# Side-chain substitutions in a minibinder for a Crudevirinae peptidase

Target, a peptidase from Crudevirinae: MDFKIPDEFNLGGSNIKVNVVDRCDNNALGTCLLAEGCINIADTFNKDNKQNNNVKVNTFFHELTHAILDTMGEVELSGNEKFVCCFSSFLTEAINSFKYNNK

Starting minibinder: SMRVEVAHVESADEAKNFIRDVVEEDLTVDEEEFQELLSRVQNLKEDRALAFPMDVLKRGRPAVLDAIVFKNEDGSFDVILYLIEEEN

All structures and binding outcomes here were computed rather than measured.

## Variant 1

The substitutions were M to S at position 2, R to I at 48, F to S at 70 and D to N at 78. On the target, M2 had contacted E81, R48 S97, and F70 M1, N54 and T92, while D78 hydrogen-bonded to N52 and N54. Afterwards, predicted affinity was far lower than at the start. No reliable pose emerged, and no single substitution could be blamed.

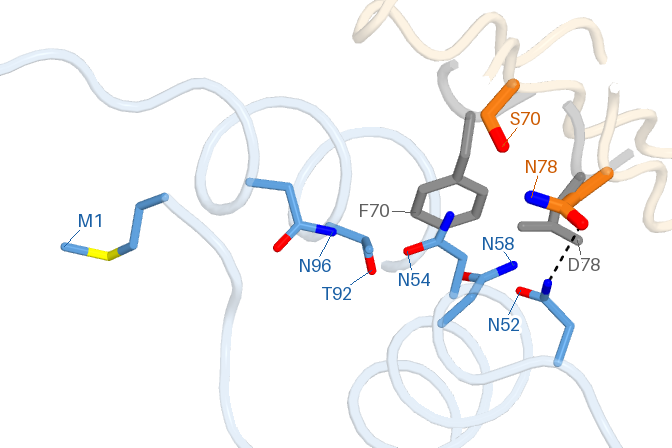
F to S at 70 and D to N at 78 near target N52, N54 and T92, with old side chains gray, new ones orange and target residues blue. In every panel, a dashed line is a polar contact in that particular model; only those that persist from model to model count as bonds in the text.

## Variant 2

I to M at position 68 replaced a strand 3 residue lying against target N58 and S89. This left the modelled hold on the target tighter. Methionine kept S89 and reached T92 and E93, while binder F70 picked up N58. The longer, flexible chain probably fitted this helical surface better. This became the best design so far.

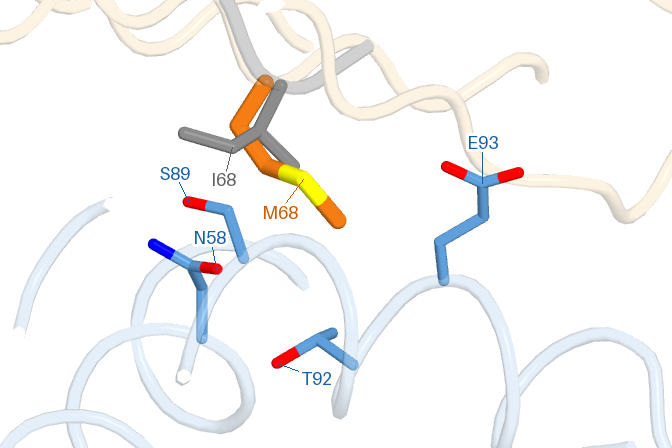
I to M at 68 with target N58, S89, T92 and E93.

## Variant 3

Next came R to Y at position 48, A to G at 49 and A to E at 51. R48 had contacted target S97, and A49 target N96; A51 lay against target S89, F90 and E93, with a backbone hydrogen bond to E93. The set greatly hurt predicted binding. Y48 and G49 only grazed the target, and E51 lost the backbone bond, perhaps because its charge repelled E93.

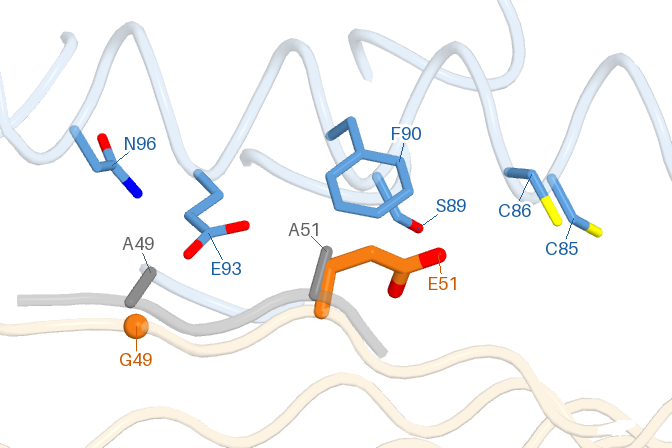
A to E at 51 and A to G at 49 near target F90, E93 and N96.

## Variant 4

This variant combined L to H at position 50, A to Y at 51 and F to L at 70. On the target, L50 had brushed E93, A51 sat against S89, F90 and E93, and F70 spanned N54, N58 and T92. Bearing these substitutions, the binder was predicted to bind far less strongly. Its placement became uncertain. Tyrosine may have crowded alanine's site, though it was not tested alone.

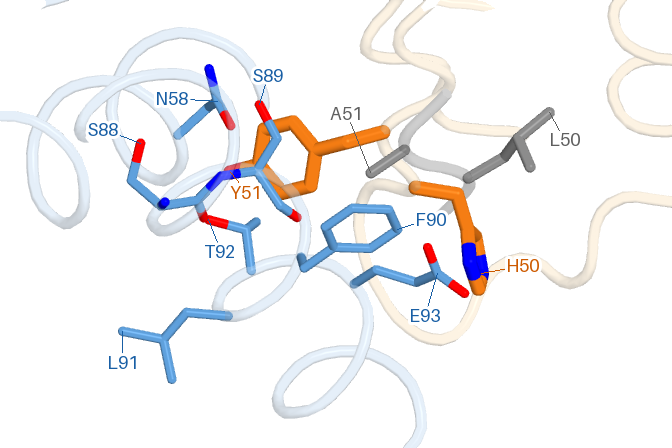
A to Y at 51 and L to H at 50, overlaid on the earlier pose near target S89, F90 and E93.

## Variant 5

The substitutions were H to T at position 8, A to L at 51 and I to E at 84. H8 had grazed target N52, A51 adjoined target S89, F90 and E93, and I84 contacted target E81, K82 and C85. Together they made a far looser binder in the prediction. No dependable pose was found; bulk at 51 or charge at 84 could have been responsible.

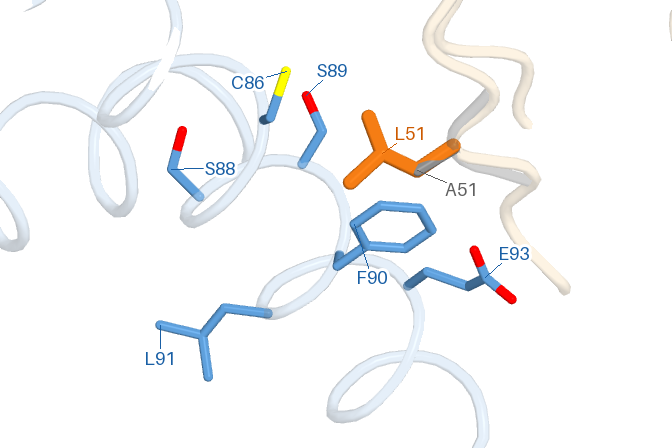
A to L at 51, overlaid on the earlier pose near target S89, F90 and E93.

## Variant 6

H to Q at position 8 altered a strand 1 residue in faint contact with target N52. In this variant, the computed association was about as strong as in the best design so far. Glutamine skimmed the target's K50, Q51 and N52 loop, apparently too lightly to matter, and was not kept.

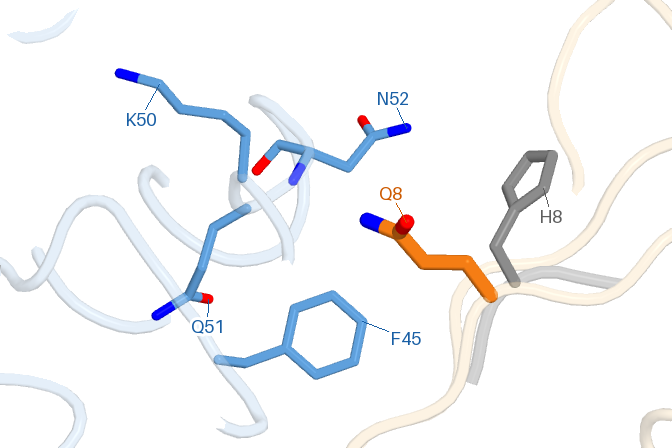
H to Q at 8 beside target K50, Q51 and N52.

## Variant 7

I to E at position 84 was tried alone, replacing the strand 4 residue against target E81, K82 and C85. After this substitution, predicted affinity was far lower. The binder had no well-defined pose. Glutamate probably removed useful nonpolar contact and brought a like charge near E81, despite the neighboring lysine.

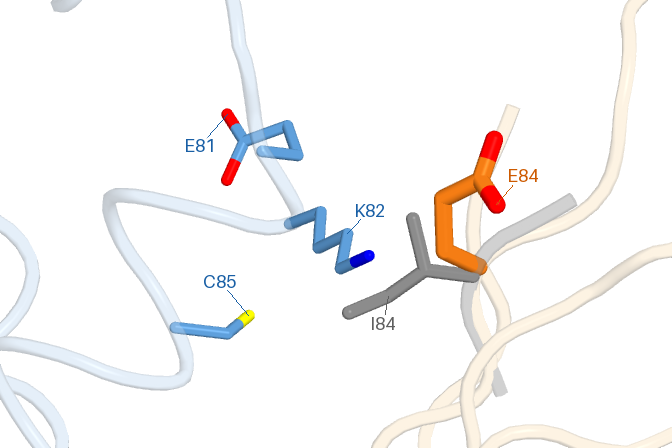
I to E at 84, overlaid on the earlier pose with target E81, K82 and C85.

## Variant 8

This variant carried L to V at position 50, P to E at 62 and D to S at 66. L50 had brushed target E93, P62 had no lasting contact, and D66 hydrogen-bonded to target S89. The set tightened the predicted hold. V50 and E62 added no contacts, S66 only skimmed target C85 and C86, and binder M2 gained target H62, while binder D47 and A49 lost contacts. These shifts did not clearly explain the gain, though removing a partly buried charge at 66 may have helped. All three were carried forward.

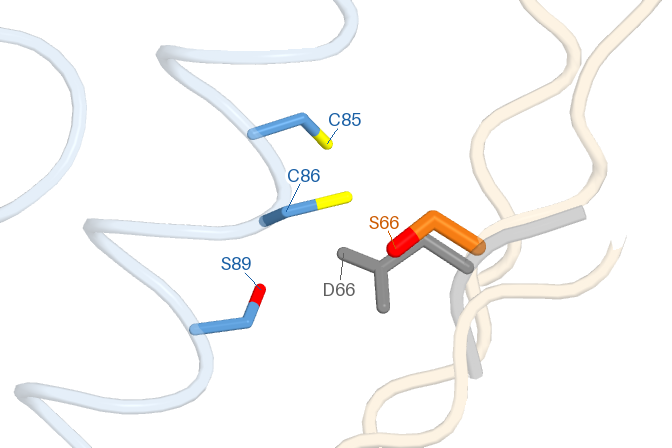
D to S at 66 with target C85, C86 and S89.

## Variant 9

Next were V to T at position 4, A to V at 49, D to P at 55 and I to V at 80. On the target, V4 had contacted L29, A49 grazed E93 and N96, D55 formed a salt bridge with K82, and I80 touched V55 and N58. The combination hurt predicted binding. T4 kept L29 and V49 settled against E93 and N96, but P55 lost the salt bridge and V80 lost N58. Those losses plausibly outweighed the gain.

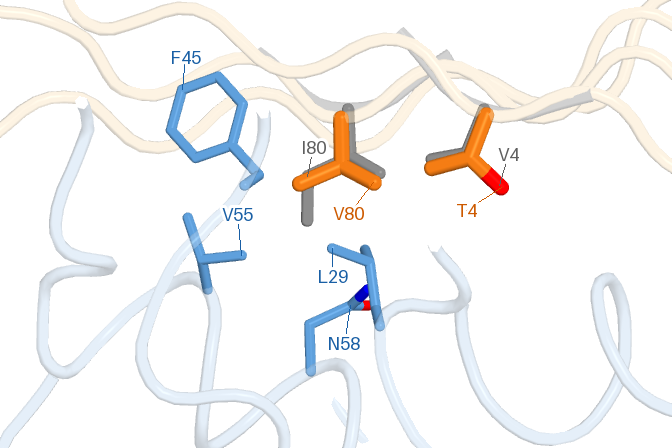
I to V at 80 and V to T at 4 with target L29, F45, V55 and N58.

## Variant 10

V to F at position 22 changed a helix 1 residue without persistent target contact. Bearing it, the binder had roughly unchanged predicted affinity. The ring also stayed clear of the target, which likely explained the result.

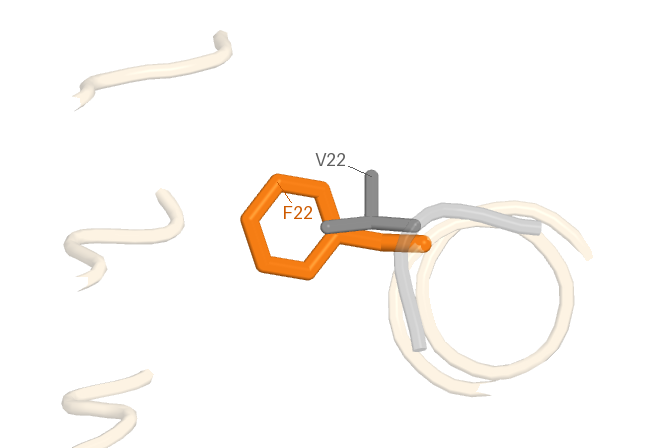
V to F at 22, with no target residue close enough to draw.

## Variant 11

R to K at position 61 changed a strand 3 residue with no regular target partner. The modelled binder was neither appreciably tighter nor looser. Lysine kept the charge and likewise found no partner; a new contact between binder F70 and target M1 brought no evident benefit.

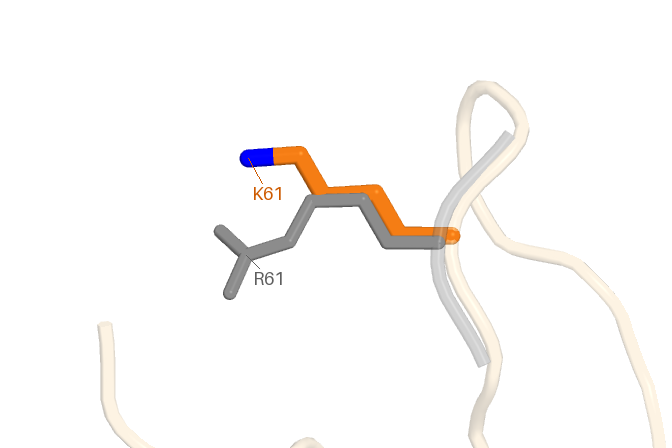
R to K at 61, with no target residue near enough to show.

## Variant 12

The substitutions were H to Q at position 8, V to N at 9, A to S at 49 and V to F at 64. On the target, H8 now hydrogen-bonded to N52, V9 had no stable contact, A49 grazed E93 and N96, and V64 touched K82. The predicted association was stronger than in the best design so far.

Q8 hydrogen-bonded to the target backbone at K50 and N52 and lay against Q51 and V55. N9 bonded to target N52, S49 bonded to target N96, and F64 covered target K82 and C86. Added polar pairing and a broader nonpolar surface may both have helped. Q8 alone had been neutral in an earlier design, and no substitution could take sole credit. All four were kept.

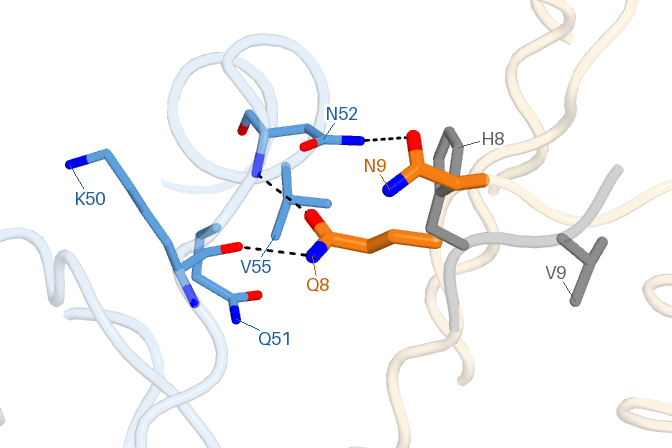
H to Q at 8 and V to N at 9 with target K50, Q51, N52 and V55.

## Variant 13

This variant combined V to Y at position 6, A to N at 51, P to V at 53 and D to W at 55. On the target, V6 had contacted L29, F45 and V55, A51 S89, F90 and E93, and P53 C86 and F90; D55 paired with K82. Afterwards, computed affinity was much lower. N51 kept alanine's contacts, but V53 lost C86 and W55 gave up the salt bridge. Y6 left L29 for target Q51 and N52, possibly displacing binder Q8, which lost contacts there.

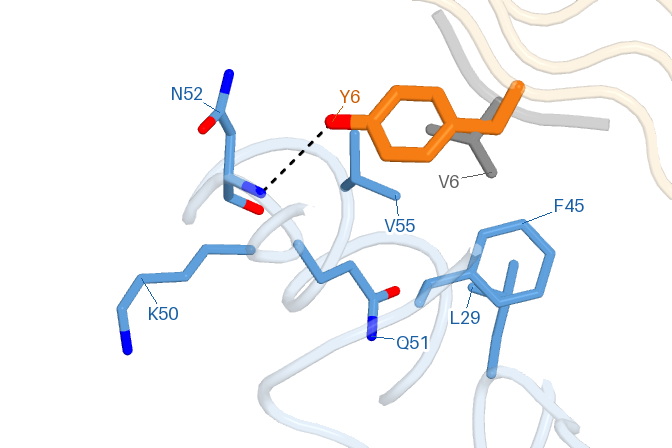
V to Y at 6 near target L29, F45, Q51, N52 and V55.

## Variant 14

The substitutions were D to V at position 47, F to L at 70, I to M at 80 and I to Q at 84. On the target, D47 had grazed N96, F70 covered M1, N54, N58 and T92, I80 touched V55 and N58, and I84 met E81, K82 and C85. These left the predicted hold far looser. The complex could not be modelled reliably. Losing the ring at 70 and making 84 polar were plausible causes.

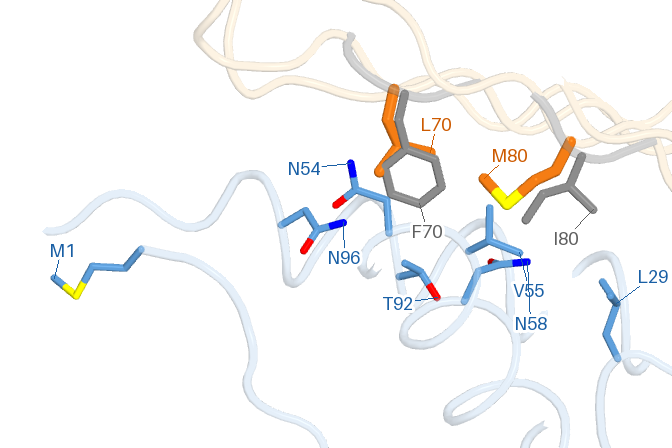
F to L at 70 and I to M at 80 near target N54, V55, N58 and T92.

## Variant 15

Next came A to G at position 51, S to D at 66 and F to L at 70. On the target, A51 had adjoined S89, F90 and E93, S66 skimmed C85 and S89, and F70 covered M1, N54, N58 and T92. The set badly hurt predicted binding. D66 regained its hydrogen bond to S89, but G51 kept only the backbone bond to E93, and L70 only N54. The smaller side chains probably left gaps.

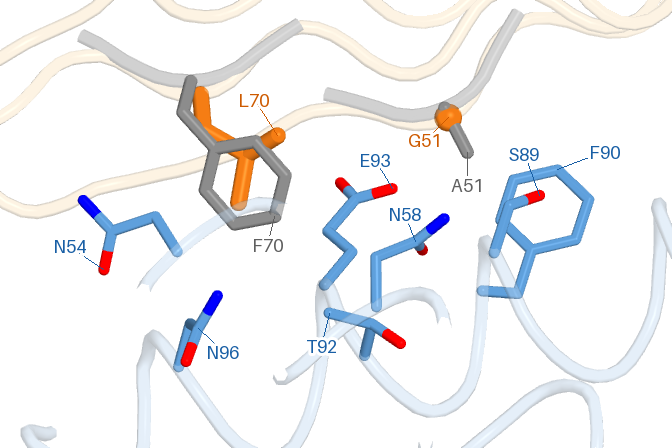
F to L at 70 and A to G at 51 near target N54, N58, F90 and T92.

## Variant 16

M to N at position 68 replaced the side chain lying across target S89, T92 and E93. With asparagine, the binder was predicted to bind much less strongly. N68 hydrogen-bonded to target N58 and S89 but lost T92 and E93, and binder Q8 also shed contacts. Since isoleucine had also fallen short of methionine, this site seemed to reward both length and nonpolar character.

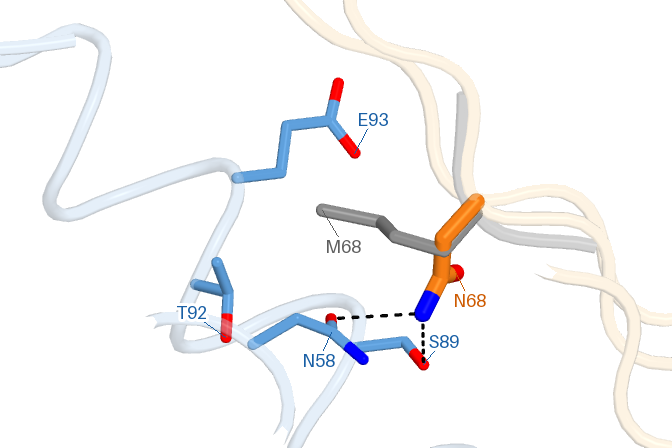
M to N at 68 with target N58, S89, T92 and E93.

## Variant 17

D to E at position 78 lengthened a strand 4 residue hydrogen-bonded to target N52 and N54. This made a far looser binder in the model. E78 kept the N54 bond and reached the backbone of target V55, but lost the N52 bond. Binder V6 lost V55, and binder Q8's loop contacts rearranged. The extra methylene probably disturbed a closely fitted network.

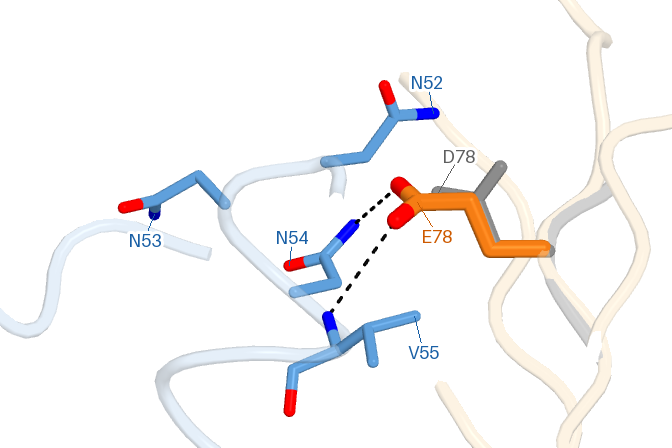
D to E at 78 with target N52, N54 and V55.

## Variant 18

Y to V at position 82 replaced a residue that hydrogen-bonded to target N58 and touched target C85. The computed association was about as strong as in the best design so far. Valine kept C85 without the hydrogen bond, suggesting that bond contributed little. Tyrosine was retained.

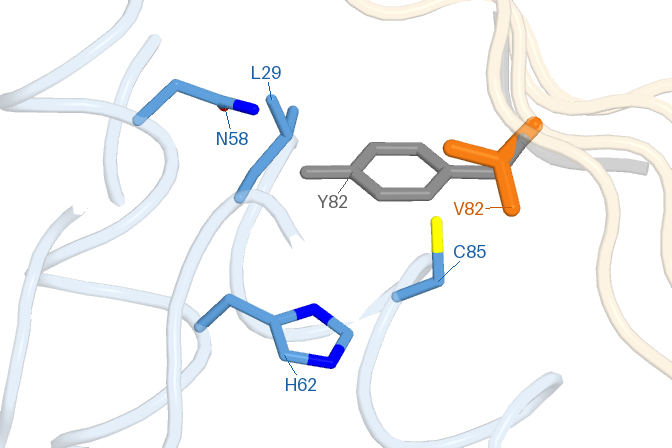
Y to V at 82 near target N58 and C85.

## Variant 19

F to W at position 64 enlarged the ring against target K82 and C86. After this substitution, predicted affinity was about the same. Tryptophan added target C85 while binder I84 lost it, so the changes may have cancelled. Phenylalanine stayed.

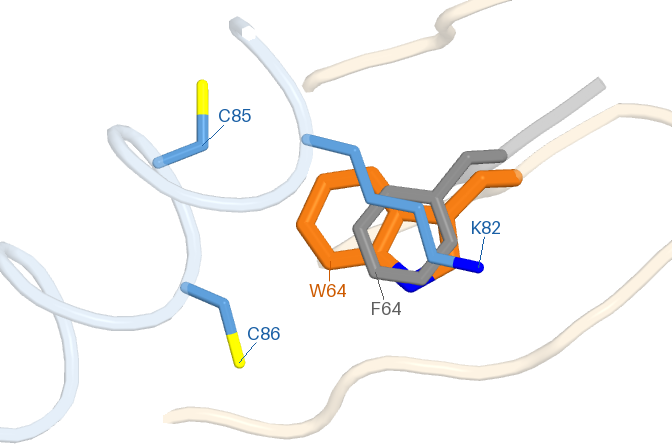
F to W at 64 with target K82, C85 and C86.

## What the predictions favored

The best design overall was variant 12, which included the substitutions from variants 2 and 8 and was predicted to bind far better than the start.

Final minibinder: SMRVEVAQNESADEAKNFIRDVVEEDLTVDEEEFQELLSRVQNLKEDRSVAFPMDVLKRGREAFLSAMVFKNEDGSFDVILYLIEEEN

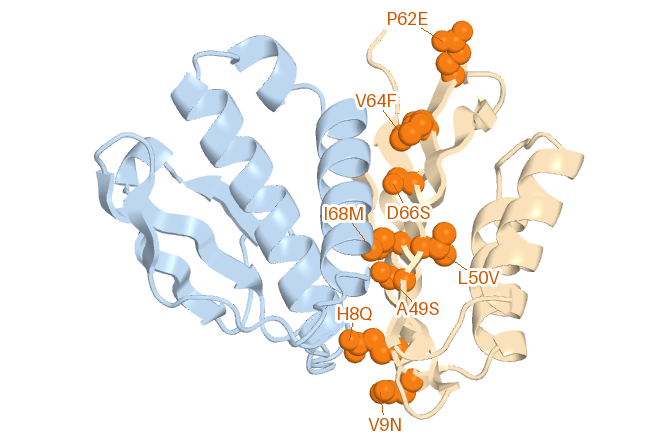
The final complex, with the target pale blue, the binder pale orange and side chains differing from the start as orange spheres.

The predictions favored a binder sheet laying mostly nonpolar side chains against the target's helices. Single substitutions supported a long, flexible methionine at 68 over target S89, T92 and E93, isoleucine rather than an acid at 84 near target E81, and a short aspartate at 78 bonding to target N52 and N54.

Evidence from combined substitutions was less certain. It favored alanine at 51 beside target F90, phenylalanine at 70 across target N54, N58 and T92, and compact nonpolar residues at 6, 53 and 80. It also supported amides at 8 and 9 for the target's N52 loop, serine at 49 and 66, an aromatic ring at 64, and aspartate at 55 opposite target K82. Position 82 tolerated valine, and the changes at 22 and 61 mattered little.

The changes to avoid were a short polar residue at 68, glutamate at 78 or 84, and probably any resizing at 51 or loss of the ring at 70. Extra hydrogen bonds did not improve predicted binding when they came at the expense of fit.